Minibinder design against a bacterial thioesterase domain-containing protein

Target sequence: MSEYGCQSAWSTQSQQTMDIKEKTSIQSLKARGKTIPTDENHRYQWQQEFNALPAMIAFGSKLDISDDTVVKVVLAEILPQHLGGLGSDYVNGAVVAGLFDASLGVAGAVHYLGQPAGTVELSIKFIRAIHGPTVTAYAVALKRSDSVCFVEGNLFNEGRLCAMASGMVALATAAKGADELRW

Starting binder: GFFFFFFFFFFLLFFFFGDGSDSSTSYTFTFRIKFKNGGDSDVTFFATFRFTFFFDNDEEAEKQKEKMEKYIKILEKEFNIKIELTLTKS

A model of the two together, with the target as the first chain:
Amino acid sequence: MSEYGCQSAWSTQSQQTMDIKEKTSIQSLKARGKTIPTDENHRYQWQQEFNALPAMIAFGSKLDISDDTVVKVVLAEILPQHLGGLGSDYVNGAVVAGLFDASLGVAGAVHYLGQPAGTVELSIKFIRAIHGPTVTAYAVALKRSDSVCFVEGNLFNEGRLCAMASGMVALATAAKGADELRW
Amino acid sequence: GFFFFFFFFFFLLFFFFGDGSDSSTSYTFTFRIKFKNGGDSDVTFFATFRFTFFFDNDEEAEKQKEKMEKYIKILEKEFNIKIELTLTKS
Repeated sequence: MSEYGCQSAWSTQSQQTMDIKEKTSIQSLKARGKTIPTDENHRYQWQQEFNALPAMIAFGSKLDISDDTVVKVVLAEILPQHLGGLGSDYVNGAVVAGLFDASLGVAGAVHYLGQPAGTVELSIKFIRAIHGPTVTAYAVALKRSDSVCFVEGNLFNEGRLCAMASGMVALATAAKGADELRW
Repeated sequence: GFFFFFFFFFFLLFFFFGDGSDSSTSYTFTFRIKFKNGGDSDVTFFATFRFTFFFDNDEEAEKQKEKMEKYIKILEKEFNIKIELTLTKS
């Protein structure tokens, strides 16, 4: 647990014990991931701006890019709007997709220094159903070019791997498709 | 692009709960999405989403595809987009 401020609060946070599989997944992602090219102060500012977006607030998710490589998105509390249809106690697959869109999207976008970028490919394998209390996605950039970044991530609930994702994040100009039929 | 897809996923995946634990057979739903720029018809964006699930048999996977197709028609109209859906077995 940490209190956010404009100074070194995050560097003094004690590390919480977490499930071995989740910890191993984070370590594996970090080893294969590209270091985010901004310093801690810029990551904190970006994190605050992203978490203030109406969509993030309404969804109830929080971005954490305090680590220099791994992007984390947490849905700390499962609410009724996160559940599947008609009386289901399981988390809606759309919630999983949204958490990966946010985590993989940010993992790629941070490499383009604030230029408009977004997810242009997202592949998700749904492994296990989820029912609260918390869902966490972890993502890294694997390889980047001038305009496209390959990303991957894993999503955990109660220490269990529940979904895996891969994808591509592109600058807005690179995401444009040519309409080749316009001659 | 810089499109926010949370709302889009909600309609496509609303009825899926993500657990086919008695099956080793996987099925992939591929959505290819073409966006039109409302003010510039020369600009087109593409995105691809692949969702892989486990189902007991082809009939259950096809039932899910039919549910998705209903929502696709709504999304195409509401967001002025084109969505192609394919179902593959792996």

All structures and effects described here are unverified model predictions, not measurements.

1. The first variant combined F10Q, L13K, K82E and E84K, and outperformed the starting binder in silico. In the binder's helix, Q10 kept only a faint contact with target A94, while K13 left target G93 and A94 for N92, and binder L12 took up the vacated pair. In the third strand, E82 and K84 newly reached target W183, with K84 hydrogen bonding to its backbone. No mutation could be credited alone, and all four were carried forward in the incumbent, the best design so far.

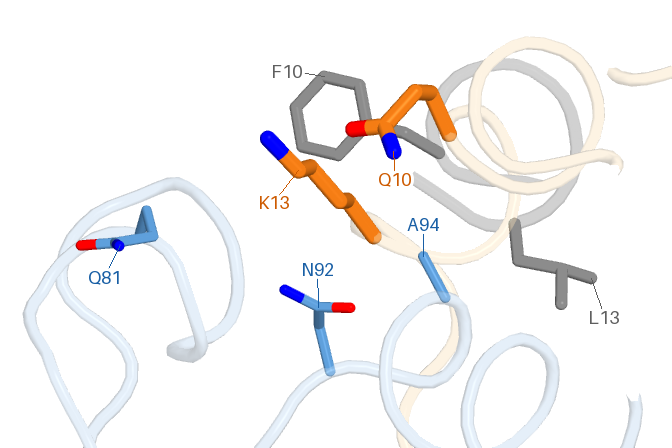
L13K and F10Q near target Q81, N92 and A94, with old side chains in gray (old binder overlaid on the new pose), new ones in orange and target residues in blue. The close-ups each come from a single predicted structure, whose polar contacts are dashed; some don't hold up in repeat predictions, and the text doesn't count them.

2. With K13V, predicted affinity was much lower. V13 met target G85 instead of N92, the binder shifted, and binder F2 lost target G105 and V106. A short, branched side chain probably suited this helical position less well than a long, polar one. K13 stayed.

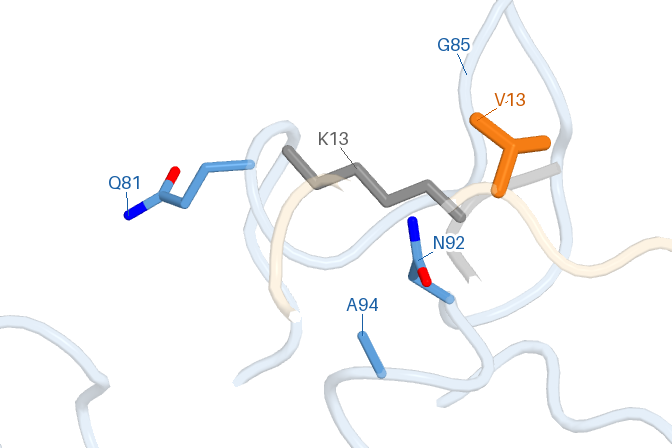
K13V with target Q81, G85, N92 and A94.

3. F9L was expected to hurt binding. In the binder's helix, F9 had spanned target A94, A97, G98 and D101, whereas leucine reached only A97. The small alanine and glycine residues likely left a surface that a broad ring covered better, so F9 was retained.

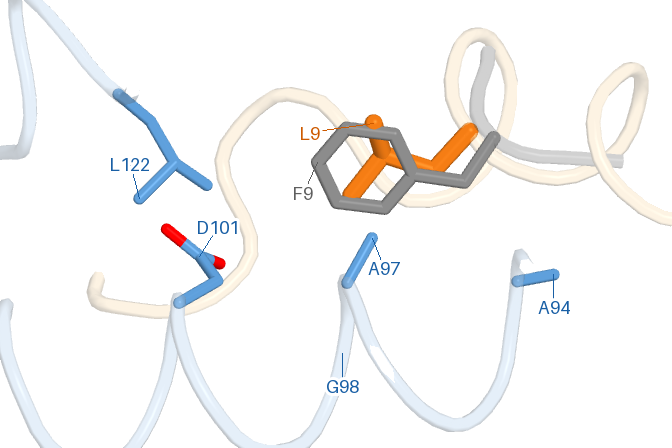
F9L beside target A94, A97, G98, D101 and L122.

4. Together, F6D, Q10E, F14A and F49Y were predicted to destabilize the complex severely. The model could not place the binder reliably, leaving no new contacts to interpret. Binder F6 had rested against target F59 and G98, and F49 against L122, so adding charge or polarity at these sites was a plausible cause. The set was discarded.

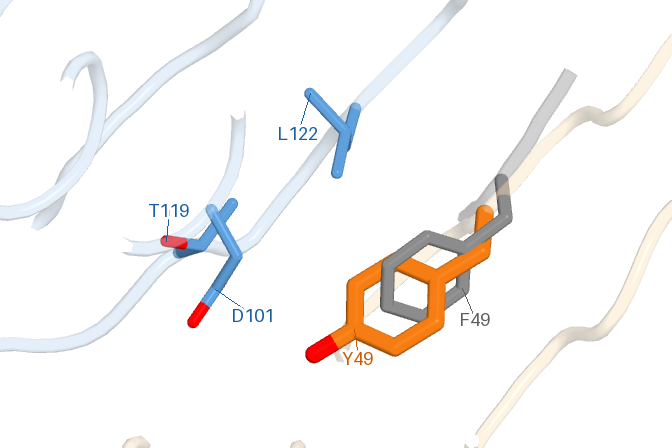
F49Y near target D101, T119 and L122.

5. Predicted binding was reduced by F15P, F17I, F46Y and F51L. In the loop after the binder's helix, P15 grazed target G84 instead of G93, and I17 lost the phenylalanine's contacts with G93 and F126. In the second strand, Y46 added target G177 to its neighbors and L51 kept I124 and F126. The binder also moved. The loop changes may have been responsible, but none was isolated, and the incumbent stood.

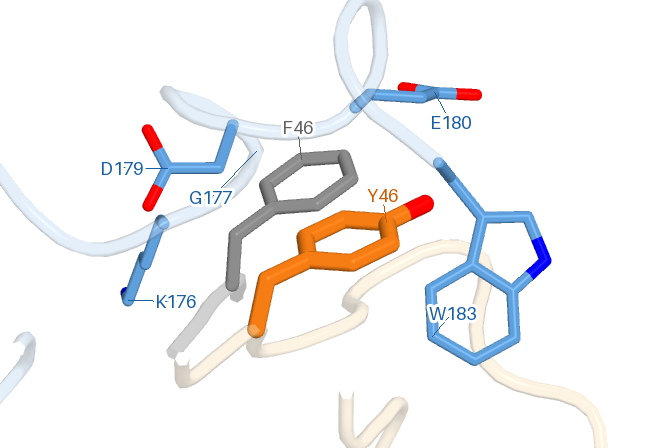
F46Y among target K176, G177, D179, E180 and W183.

6. The variant carrying F5T, T48Y, R50H and K84L underperformed in silico. Binder strand 2 kept its backbone pairing with the target, but H50 made a hydrogen bond to target E121 in place of arginine's salt bridge, and L84 lost W183. T5 still hydrogen bonded to target D101, and Y48 reached W183, evidently without offsetting the losses. Nothing was kept.

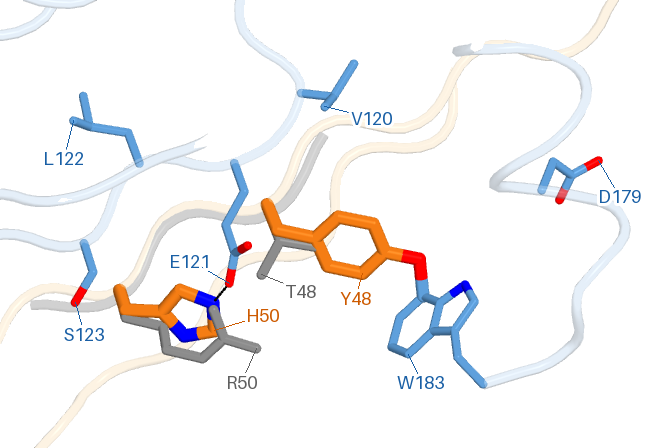
R50H and T48Y along target V120 to S123, with D179 and W183.

7. F3L, K13E, K34D and F51Y gave far lower predicted affinity. No dependable binding arrangement emerged. Two binder lysines, previously against target N92 and W183, had reversed charge, and position 51 had gained a hydroxyl where it faced the nonpolar I124 and F126. Any of these could have contributed, and all four mutations were dropped.

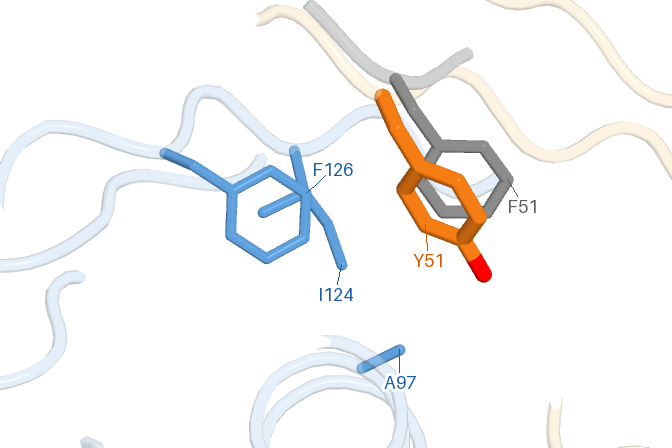
F51Y near target A97, I124 and F126.

8. F53M left predicted binding essentially unchanged. At the end of binder strand 2, methionine did not maintain the ring's contact with target F126, suggesting that this contact mattered little. The incumbent kept F53.

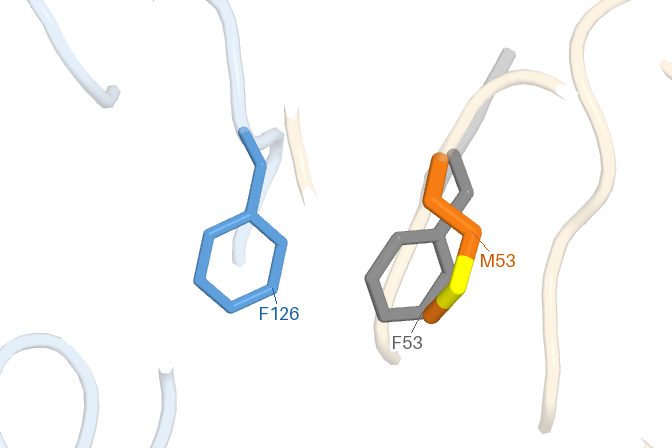
F53M beside target F126.

9. The combination F4V, K13D, F16M and E82D was expected to hurt. Binder F4 had lain against target A55 and A102, while the smaller valine only brushed D101. D13 kept target N92 and added G84, D82 kept W183, and M16 remained peripheral. Binder F2 and F9 also lost contacts, so poorer nonpolar coverage was a reasonable explanation. The variant was set aside.

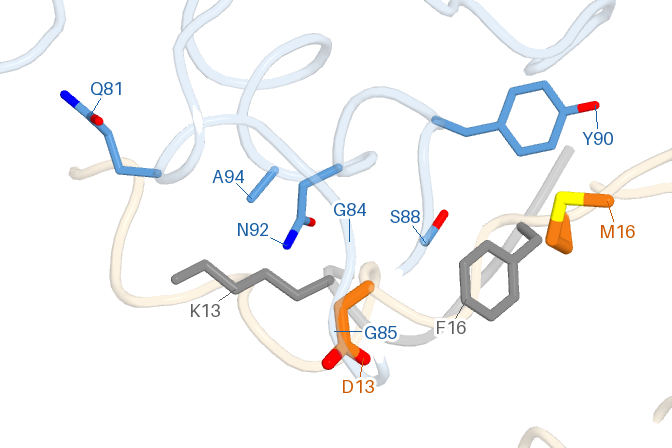
K13D and F16M near target G84, S88, Y90 and N92.

10. For L12M, K13R, V43G and T48V, predicted affinity was lower. M12 lost leucine's backbone hydrogen bond to target G93 and most of its side-chain contact, R13 only skimmed N92 and its surroundings, and G43 gave up K176. V48 preserved the strand pairing, as a backbone interaction would allow. The loosened helix may have been the larger cost, and the incumbent remained.

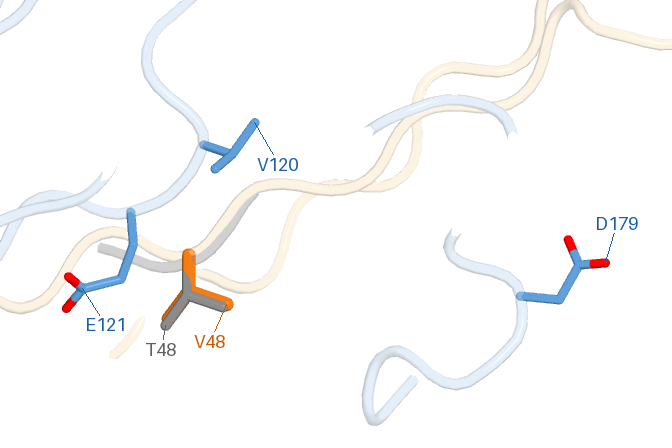
T48V with target V120, E121 and D179.

11. F6W, R32K, F45Y and S90N were predicted to stabilize the complex. In the binder's helix, F6 had touched target F59 and G98. The larger tryptophan added A55, M56 and D101 and hydrogen bonded to the G98 backbone, which a phenylalanine side chain cannot do. K32 stayed against target W183 but lost a hydrogen bond to R182, Y45 kept A172 and A175, and N90 made no lasting contact. W6 looked the likeliest contributor, though this variant did not isolate it. All four entered the incumbent.

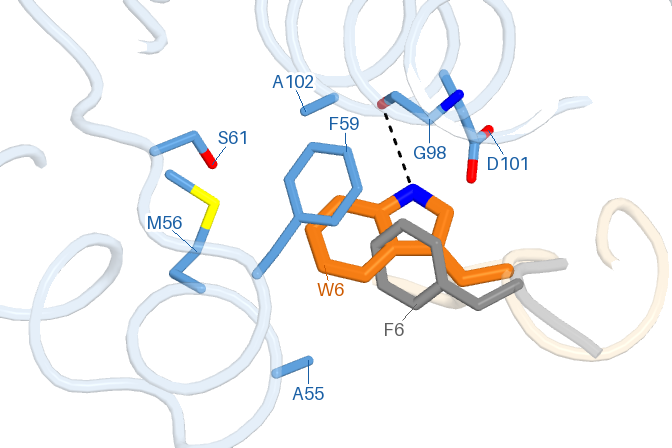
F6W among target A55, M56, F59, G98 and D101.

12. Predicted binding improved with F51L alone. Leucine kept both target partners, I124 and F126, while binder F9 traded target A94 and G98 for L122. The smaller nonpolar side chain may have let helix and strand settle differently, although the contacts did not clearly explain the gain. The result suggested that the other mutations had caused the decline in variant 5. L51 was carried forward.

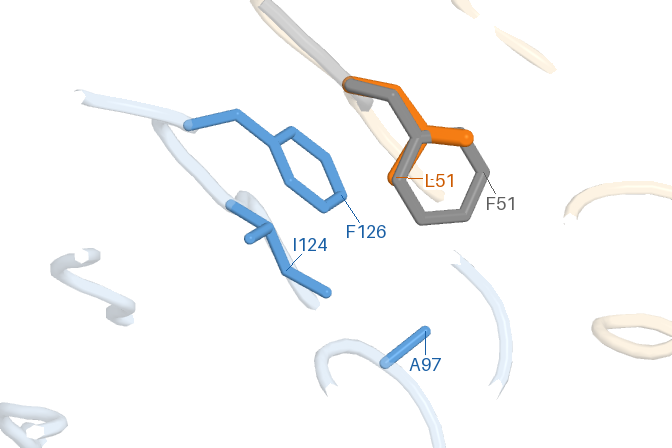
F51L near target A97, I124 and F126.

13. F9R, F46K, F49Y and R50L underperformed by a wide margin in silico. R9 left target A97, D101 and L122 for F59, K46 lost D179, E180 and W183, and L50 gave up the E121 salt bridge. Y49 still met target L122, but the binder was displaced. Losing two aromatic contacts and a charge pair together probably explained the size of the drop. None was adopted.

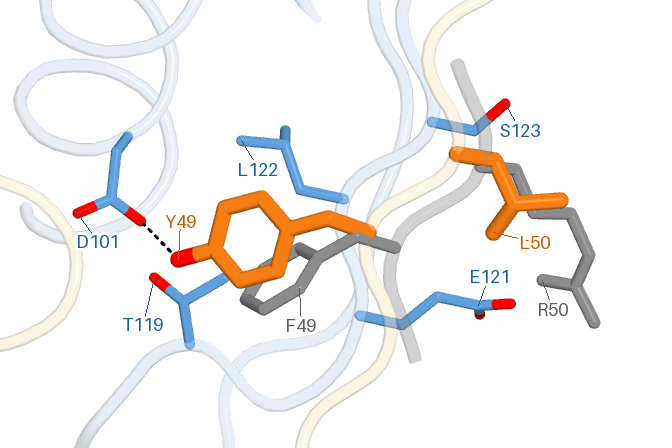
R50L and F49Y with target D101, T119, E121, L122 and S123.

14. F5L, Y45E, F46A and K84R were expected to hurt greatly. L5 lost target D101 and T119, E45 lost A172 and A175, A46 lost D179, E180 and W183, and R84 lost W183. The binder shifted as well. The adjacent rings at binder positions 45 and 46 had apparently helped hold the target's C-terminal segment, though their share was not separable. The incumbent was unchanged.

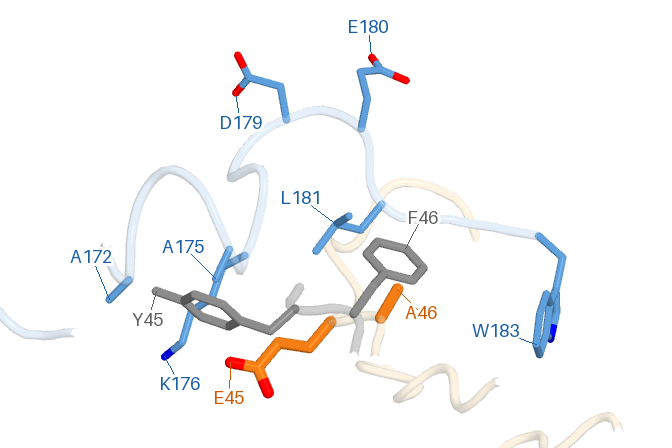
Y45E and F46A near target A172, A175, D179, E180 and W183.

15. Predicted binding fell sharply with L12Q, G18F, D19L and A47V. Q12 exchanged leucine's contacts with target G93 and A94 for hydrogen bonds to Q81 and N92. F18 found no steady partner, L19 replaced a hydrogen bond to the target A129 backbone with nonpolar contacts, and V47 kept V120. The binder moved and its N-terminal phenylalanines lost contacts, which the new hydrogen bonds seemingly could not make up for. The set was rejected.

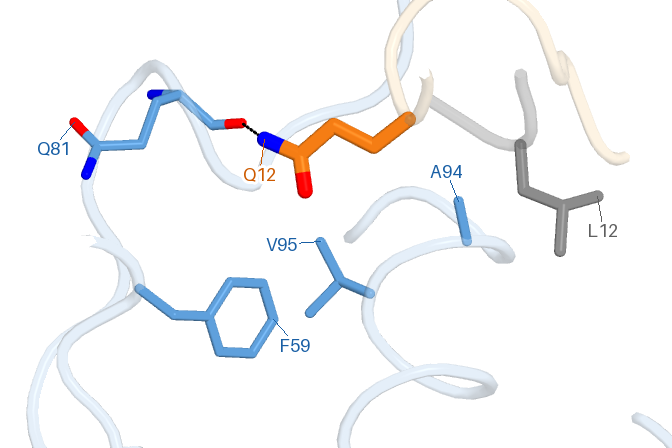
L12Q near target F59, Q81, A94 and V95, with the old binder overlaid on the new pose.

16. The reversion W6F was predicted to destabilize the complex strongly. Phenylalanine retained target A55 and F59 but lost M56, G98, D101 and the hydrogen bond to G98. This isolated the value of tryptophan in the incumbent, likely owed to both its larger ring and its NH donor, and supported the reading of variant 11. W6 stayed.

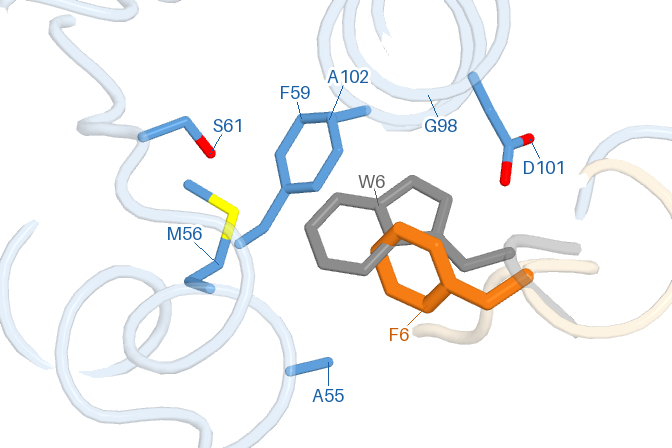
W6F among target A55, M56, F59, G98 and D101.

17. With N80D, predicted affinity was lower. Neither residue at this binder loop position made steady contact with the target. Binder F4 lost target M56, but the contacts offered no direct explanation. N80 was retained.

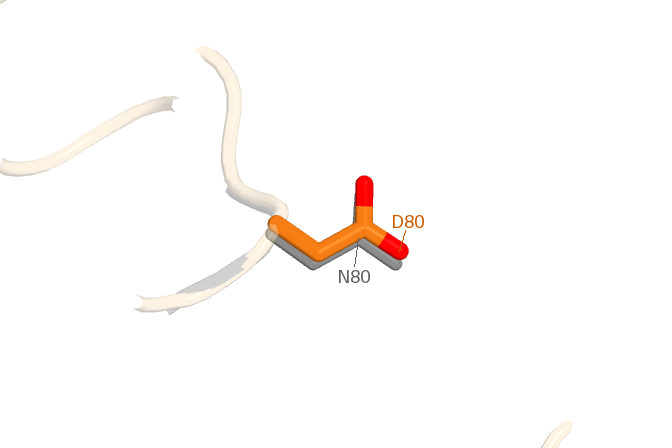
N80D, with no target residue close enough to be drawn.

18. Predicted binding was greatly reduced by F2L, I33F, F49Y and K84W. Binder F2 had bridged target F50, G105, V106 and A109, whereas L2 only grazed D101. Neither F33 nor W84 held target W183, while Y49 kept L122. The binder shifted, and its F3 and F4 lost contacts too, consistent with F2 anchoring the N-terminal loop, though this was not tested alone. The mutations were discarded.

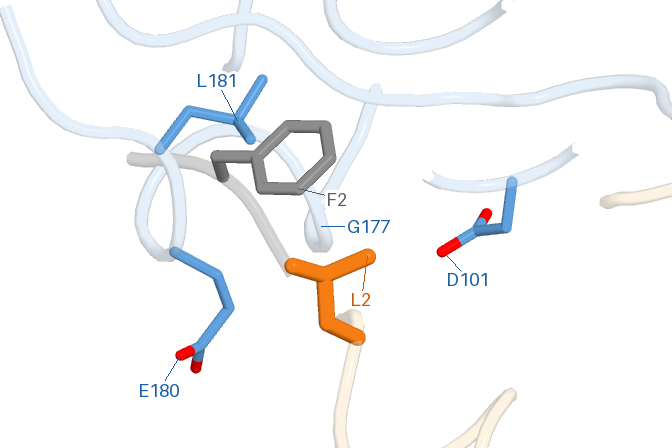
F2L with target D101, G177, E180 and L181, the old binder overlaid on the new pose.

The best design overall was variant 12, carrying F6W, F10Q, L13K, R32K, F45Y, F51L, K82E, E84K and S90N. It far outperformed the starting binder in silico, and its interface was modelled with confidence.

Final binder: GFFFFWFFFQFLKFFFFGDGSDSSTSYTFTFKIKFKNGGDSDVTYFATFRLTFFFDNDEEAEKQKEKMEKYIKILEKEFNIEIKLTLTKN

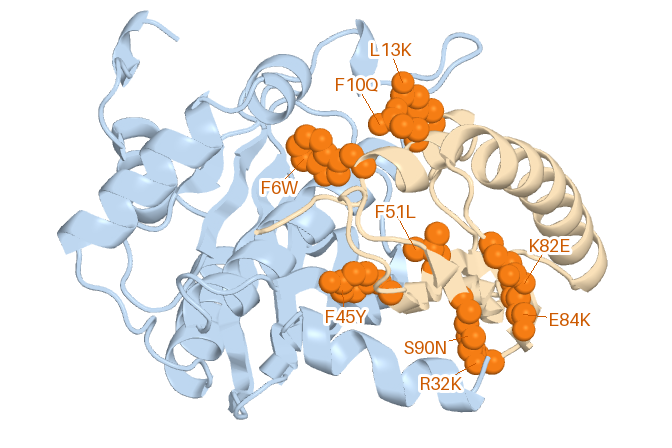
The final complex, with the target in pale blue, the binder in pale orange and side chains that differ from the start as orange spheres.

The predictions favored a binder that covered the target's helical face with large aromatic side chains while pairing its own residues 48 to 52 with the target strand from V120 to F126. Single mutations gave the firmest evidence: tryptophan at binder position 6 against target M56, F59 and G98, phenylalanine at 9 against A97 and D101, lysine at 13 beside N92, and leucine at 51 against I124 and F126. The ring at binder position 53 appeared dispensable.

Combined mutations suggested keeping binder F2 and F4 on the target's nonpolar helical surface, L12 on target G93 and A94, and R50 paired with target E121. They also pointed to rings at binder positions 45 and 46 against the target's C-terminal segment, and K84 beside target W183.

The predictions argued against shrinking the rings at binder positions 6 and 9, placing valine at 13, or introducing aspartate at 80. More tentatively, they disfavored replacing interface aromatics with charged residues, and adding a hydroxyl at binder position 49: every variant containing F49Y did far worse in silico, although always alongside other mutations.